Reading substitutions in a minibinder against a BolA family regulator

The binder covers the edge of a beta sheet and the neighboring helices and loops of its target, a BolA family transcriptional regulator from Myxococcota. This surface offers exposed backbone, nonpolar side chains and several charged groups. The structures and all effects on binding come from computational prediction, not from measurement.

Target sequence: MTPDQIAAKVRAALPDAEVALEDLTGTKDHWKIRVVSTAFAGKSLMARHRLINAALADELKGPIHALTMELHAPDEAR

Starting minibinder: GSKKIRIFLDPKTGEIEWEETDDFTFLRFLDPDGITYFLLAKNGNGILMAIPKDASKEEIKKRLKNFEKQIEKFKKEEREKAKAQQ

The two are predicted to dock like this:
Amino acid sequence: MTPDQIAAKVRAALPDAEVALEDLTGTKDHWKIRVVSTAFAGKSLMARHRLINAALADELKGPIHALTMELHAPDEAR
Amino acid sequence: GSKKIRIFLDPKTGEIEWEETDDFTFLRFLDPDGITYFLLAKNGNGILMAIPKDASKEEIKKRLKNFEKQIEKFKKEEREKAKAQQ
């Protein structure tokens, strides 16, 4: 699975998302993802992670084993 | 030091276990599809690991070991970010 495919899944769920990805282990199954989206504004820690879990639900069942996340609203991304 | 908060719910229903340690929130929860998630988080940042319901014991052990390594790296980075925001 490629970074572009992961980013496309996130943007399908969060159309305004700025997405950056890094393959932390070189094995394409543990990714660091940074997402900036208005969808995170006012949302709790758990709610933000649930949005990403839902966007990548199929991938978390298979090719993605772990995901390091930085999830910010636009006013938090400084 | 800091108090830990642990929540253990009915194991029959697949439940959220919740614990707070070292200024981080740790969650273990079960998705309806049978995936077990482990999340360590602070603020808007977190590290999530997924274990499918049909994973072998060997695969689970491997993922937990890798997760422990990534947790230490994640914690270090988050503490450094907190210091840099002065």
């Amino acid at each position: 699975m490629t970074p572009d495919q992961i980013a496309a899944k996130v943007r399908a769920a969060l159309p305004d998302a700025e997405v950056a990805l890094e393959d932390l282990t070189g094995t394409k199954d543990h990714w660091k993802i940074r997402v900036v989206s208005t969808a995170f504004a006012g949302k709790s820690l758990m709610a933000r992670h649930r949005l990403i879990n839902a966007a990548l639900a199929d991938e978390l069942k298979g090719p993605i084993h772990a995901l390091t996340m930085e999830l910010h609203a636009p006013d938090e991304a400084r | 030091g800091s108090k830990k908060i642990r929540i253990f719910l009915d194991p029959k229903t697949g439940e959220i276990e919740w614990e707070e340690t070292d200024d981080f929130t740790f969650l273990r929860f079960l998705d309806p599809d049978g995936i077990t998630y482990f999340l360590l988080a602070k603020n808007g940042n977190g590290i999530l690991m997924a274990i499918p319901k049909d994973a072998s014991k060997e695969e689970i052990k491997k993922r937990l070991k890798n997760f422990e390594k990534q947790i230490e790296k994640f914690k270090k980075e988050e503490r450094e970010k907190a210091k840099a925001q002065q």

At the start, the binder's fifth strand pairs with the target's edge strand around Leu67 and Met69. The binder's sheet faces target Leu45, Met46, His49 and Leu60, and its helix passes target His30, His65 and Thr68. All substitutions are in the binder, and each mutant is compared with the parent, the best design up to that point.

What does G46D + I47S + A50T do to the fifth strand?

Result: The mutant ranks far lower, and no reliable complex is predicted. In the parent, Gly46 and Ala50 form backbone hydrogen bonds with target Met69 and His65, while Ile47 rests against target Thr68. Polar side chains may disturb this pairing, though no single substitution can be blamed.

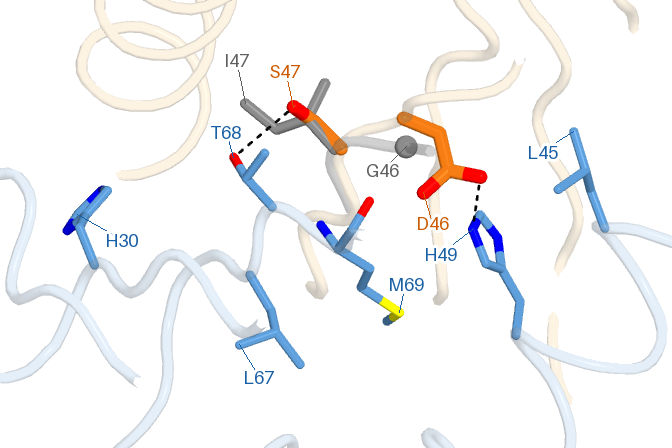
G46D and I47S near target Leu67, Thr68 and Met69, with old side chains in gray, new ones in orange and target residues in blue. Only one of the repeated predictions is pictured each time, with dashes for its possible hydrogen bonds; the text follows the consensus of the predictions, so the two can differ.

How does I16F + N43H + Q70F compare with the parent?

Result: Computed binding is essentially unchanged. Phe16 reaches target Met46, whereas Ile16 only grazes target Arg50. Phe70 keeps the contact with target His30 and adds Thr25, and position 43 stays marginal. The added aromatic contacts bring no net gain.

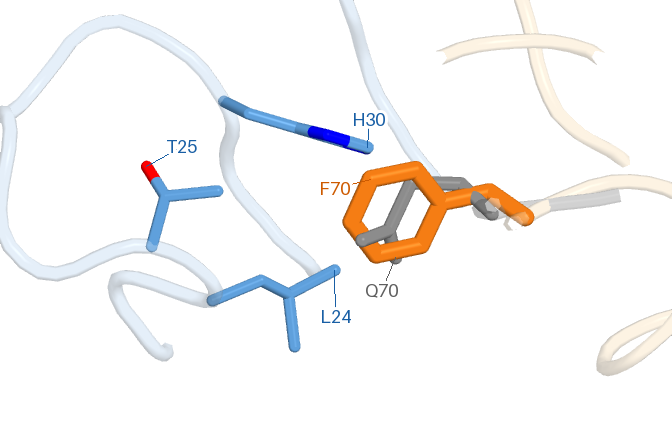
Q70F beside target Leu24, Thr25 and His30.

What follows from L48H + K73M + K81Y?

Result: Predicted affinity falls, and the binder's placement becomes uncertain. Leu48 lies against target Leu60 and Met69, a nonpolar patch that probably suits histidine poorly. Tyr81 also cannot keep the salt bridge from Lys81 to target Glu70, so there is more than one candidate cause. Lys73 has no lasting contact to lose.

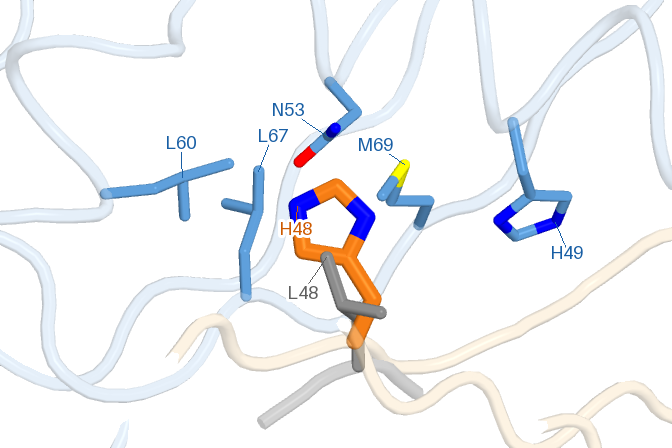
L48H among target His49, Asn53, Leu60, Leu67 and Met69.

How does G46N + L48M + E78K fare?

Result: It is predicted to bind much more weakly, with no dependable pose. Met48 stays nonpolar, and Lys78 removes a negative charge near target Glu70, so neither looks obviously harmful. Gly46 is replaced here as in the first mutant, suggesting that the strand pairing leaves little room for a side chain, although neither mutant isolates it.

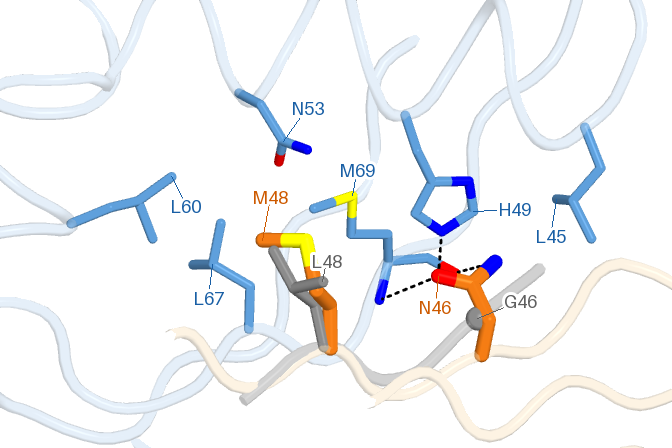
L48M and G46N near target His49, Leu60, Leu67 and Met69.

What is the effect of F38L alone?

Result: The ranking holds about level. Neither phenylalanine nor leucine at this fourth-strand position keeps in contact with the target in the current pose.

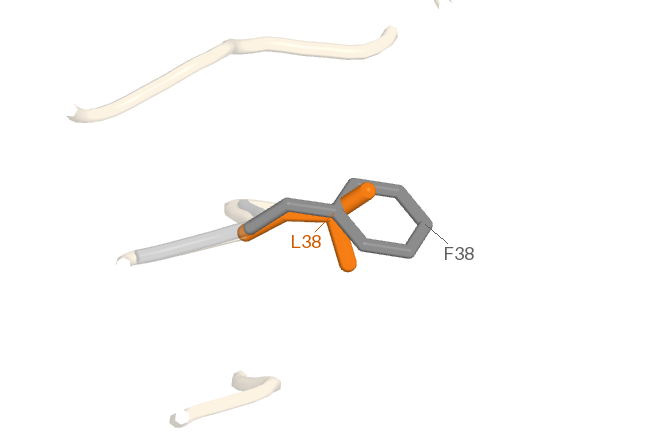
F38L, with no target residue near enough to be drawn.

What happens with I35V?

Result: Little change in affinity is expected. Valine still leans against target Lys61, so the extra carbon of isoleucine seems dispensable. Elsewhere, binder Tyr37 gains contact with target Asn53.

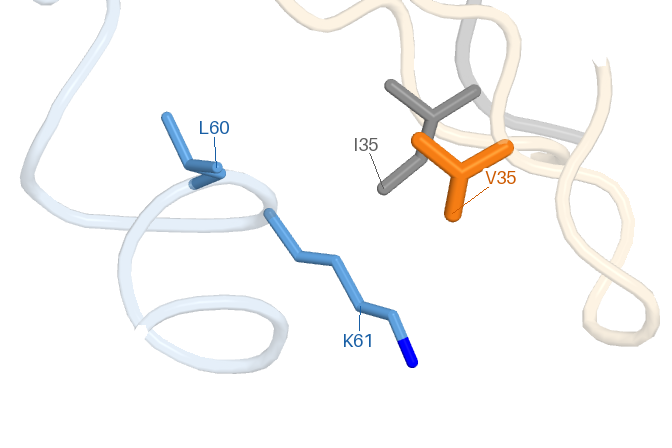
I35V next to target Leu60 and Lys61.

What does R63P do in the binder's helix?

Result: Computed binding goes down, and the model cannot place the binder with confidence. Arg63 lies against target His65 and hydrogen bonds to it. Proline cannot donate that bond and tends to distort helices, and either effect could contribute.

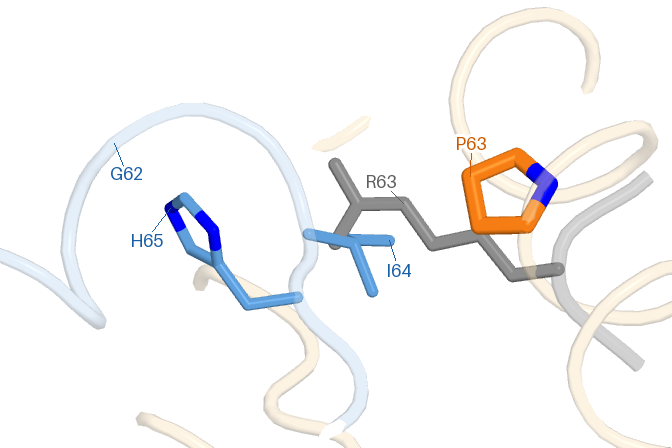
R63P near target Gly62, Ile64 and His65.

Where does I16T + Y37N + I47K rank?

Result: It ranks far lower, without a trustworthy complex. The substitutions replace Tyr37, which touches target Leu60, and Ile47, which touches target Thr68. All three put polar groups in place of largely nonpolar strand residues, so the binder's own fold may suffer too.

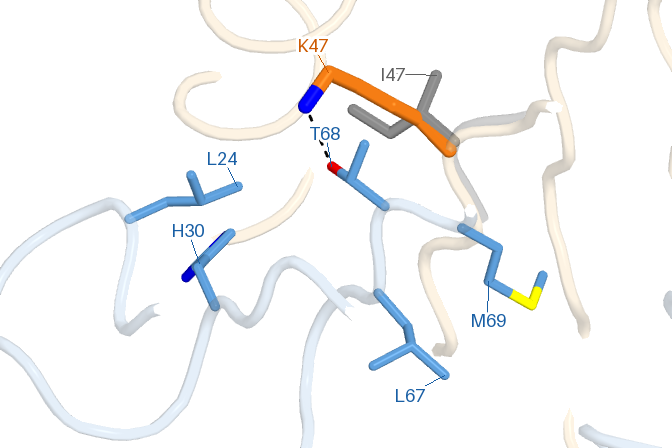
I47K near target His30, Leu67, Thr68 and Met69.

What about I47Q by itself?

Result: Predicted affinity stays about the same. Glutamine keeps the contact with target Thr68 and adds a hydrogen bond to it, while binder Lys81 loses its salt bridge to target Glu70. Polarity at position 47 is therefore unlikely to explain on its own the earlier losses involving serine and lysine.

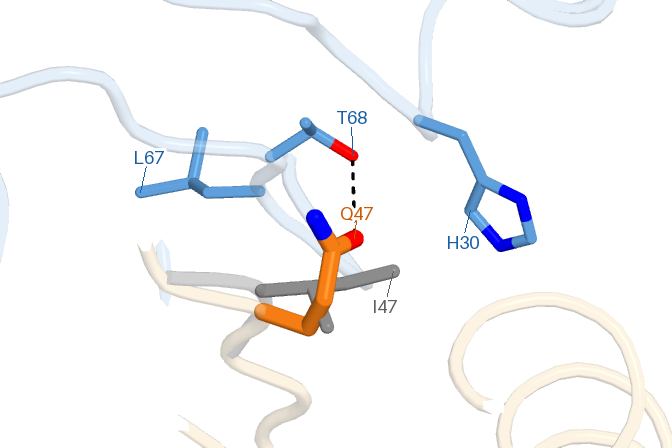
I47Q beside target His30, Leu67 and Thr68.

What comes of F29L + I47V + N66S?

Result: This mutant is predicted to bind far more tightly and becomes the parent. Ser66 touches and hydrogen bonds to target His30, where Asn66 has no persistent contact. Val47 stays against target Thr68, and Leu29 gives up the contact of Phe29 with target Met46.

The pose also shifts. Binder Phe38 now meets target Met46 and His49, and binder Leu40 meets that histidine too, while binder Ile35, Tyr37 and Leu39 lose their contacts. The gain may reflect this reseating of the sheet, and the credit belongs to the three substitutions together.

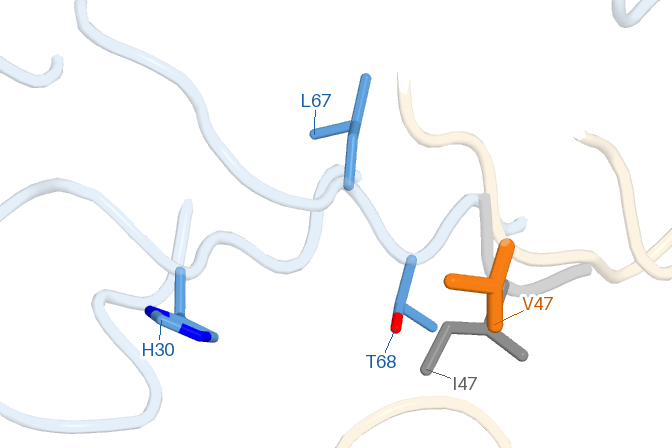
I47V near target His30, Leu67 and Thr68.

How does L30P + F38L + L48V perform?

Result: It ranks higher, and all three substitutions are carried forward. Leu38 retains the contacts with target Met46 and His49, and position 30 remains off the interface. Val48 trades target Asn53 for Leu67 while keeping target Leu60, Met69 and the backbone bond to Leu67. Valine favors strands and may fit this nonpolar patch more neatly, but its contribution is not isolated.

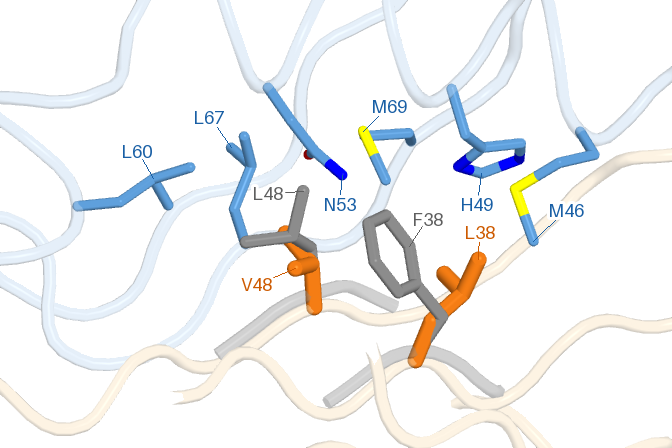
L48V and F38L with target Met46, His49, Asn53, Leu60, Leu67 and Met69.

What does L27I + A50E + K73E change?

Result: Computed binding hardly moves, so the parent stays. Ile27 keeps the contact with target Met46, and Glu73 loses only a glancing one with target Leu24. Glu50 remains against target Leu60 and adds a salt bridge to target Lys61, but binder Arg63 loses its side-chain packing with that lysine. The new ion pair yields no net benefit in this combination.

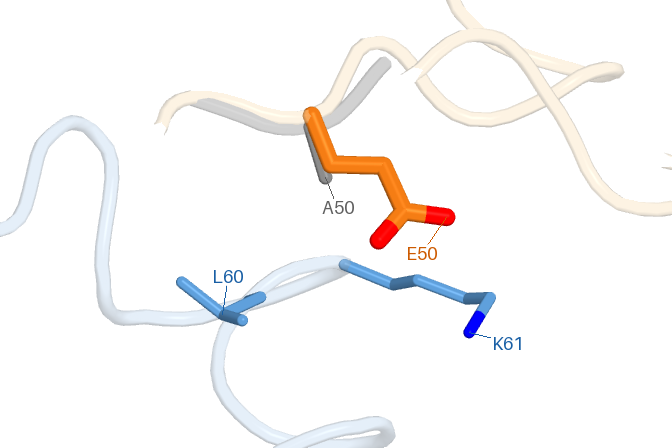
A50E beside target Leu60 and Lys61.

How does K42M + V48L + F74Q turn out?

Result: It is expected to reduce affinity sharply. Leu48 goes back to touching target Asn53 instead of Leu67, and Gln74 only brushes target Thr68, which Phe74 covers. Position 42 remains peripheral. Poorer nonpolar fit at 48, at 74 or at both is a plausible cause.

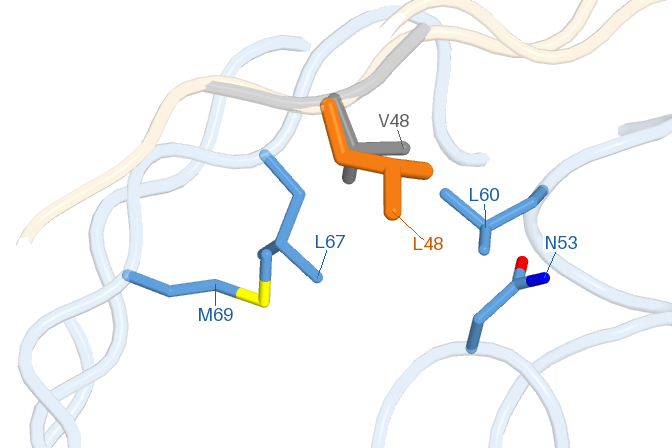
V48L among target Asn53, Leu60, Leu67 and Met69.

What is the outcome of K75V?

Result: Computed binding goes up, and Val75 joins the parent. Neither residue makes a lasting contact with the target, and elsewhere binder Arg63 loses its packing against target Lys61. The contacts do not explain the gain.

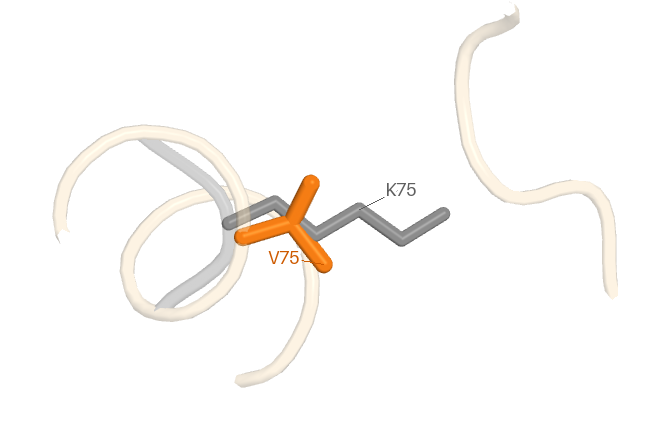
K75V, with no target residue within drawing range.

What does R63E do to this parent?

Result: The mutant ranks far lower. In this parent, Arg63 hydrogen bonds to the backbone of target Leu60, Lys61 and Gly62. Glutamate cannot donate to backbone carbonyls and bonds to target His65 instead. Binder Leu27 and Leu29, both against target Met46 in the parent, lose that contact. New salt bridges from binder Asp33 and Glu77 to target lysines do not compensate.

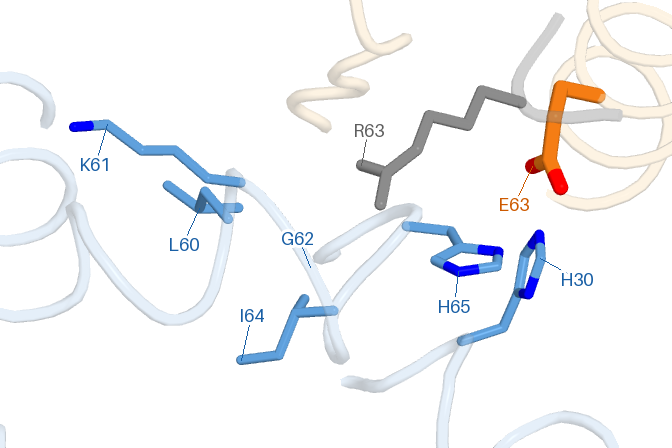
R63E near target Leu60, Lys61, Gly62 and His65.

How does K69R compare?

Result: The two designs rank about equally. Lys69 only skims target Thr25, and arginine keeps the charge without any lasting contact, so little appears to be at stake here.

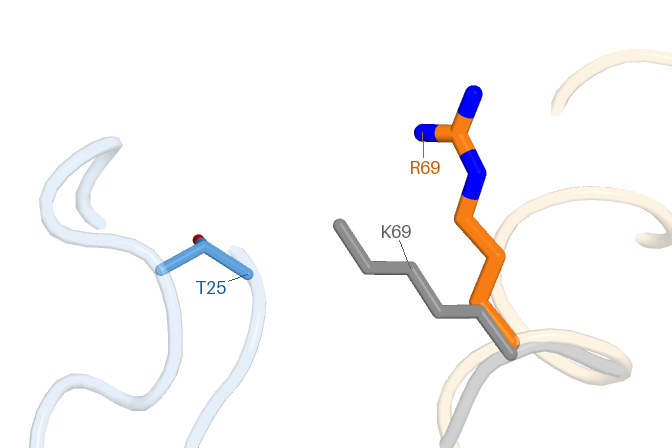
K69R near target Thr25.

What happens with R63N?

Result: Predicted binding is much weaker. Asn63 merely grazes target His65, and the hydrogen bonds to the target loop are gone. Binder Pro52 also leaves target Lys61, and binder Gln70 loses its bond to the backbone of target Ala66. Since proline, glutamate and asparagine all rank below arginine, this position probably needs a long, positively charged hydrogen bond donor.

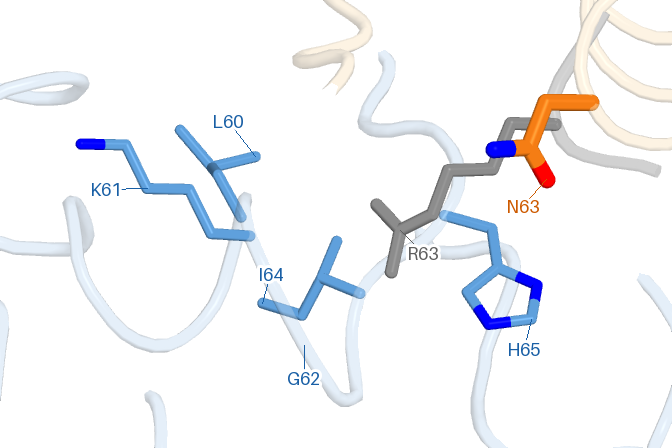
R63N near target Leu60, Lys61, Gly62 and His65.

What is the effect of N45R?

Result: It is expected to reduce affinity, and the parent is kept. Arg45 preserves the contact with target Glu70 and adds a salt bridge, but it also brings positive charge close to target Lys32. Hydrogen bonds from binder Gly44 to target His49 and from binder Gln70 to target Ala66 disappear. Repulsion and these losses may outweigh the new pair.

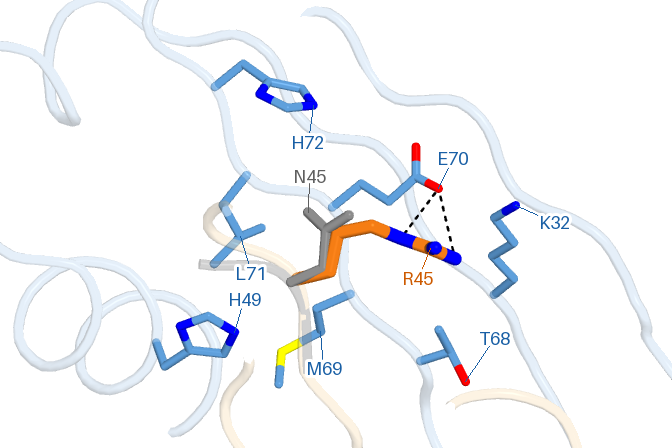
N45R near target Lys32, Glu70 and His72.

The best design overall carries F29L + L30P + F38L + I47V + L48V + N66S + K75V. It ranks far higher than the start, and its interface is predicted with confidence.

Final minibinder: GSKKIRIFLDPKTGEIEWEETDDFTFLRLPDPDGITYLLLAKNGNGVVMAIPKDASKEEIKKRLKSFEKQIEKFVKEEREKAKAQQ

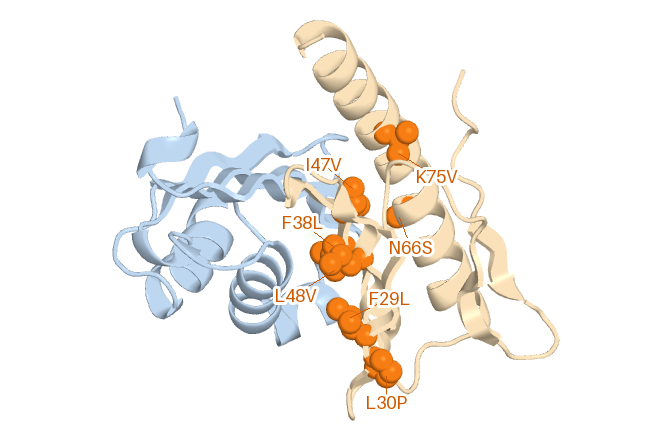
The whole final complex, with the target in pale blue, the binder in pale orange and side chains that differ from the start as orange spheres.

The predictions favor a binder that pairs with the target's edge strand through compact residues. Gly46 and Val48 hydrogen bond to the backbone of target Met69 and Leu67, the Val48 side chain sits against target Leu60, Leu67 and Met69, and Val47 meets target Thr68, where glutamine is also tolerated in the starting design. On the binder's sheet, nonpolar residues at 27, 29, 38 and 40 cover target Met46 and His49.

In the binder's helix, the clearest preference is for Arg63, which reaches the backbone of target Leu60 to Gly62. The favored design also has a small hydroxyl side chain at 66 for target His30, phenylalanine at 74 over target Thr68, and valine at 75, whose benefit is unexplained.

The predictions argue against replacing Arg63 or placing arginine at 45 near target Lys32. Less firmly, because they come only in combinations, they disfavor a side chain at 46, anything larger than valine at 48, and glutamine at 74. An added salt bridge or aromatic contact is not enough by itself to raise predicted affinity.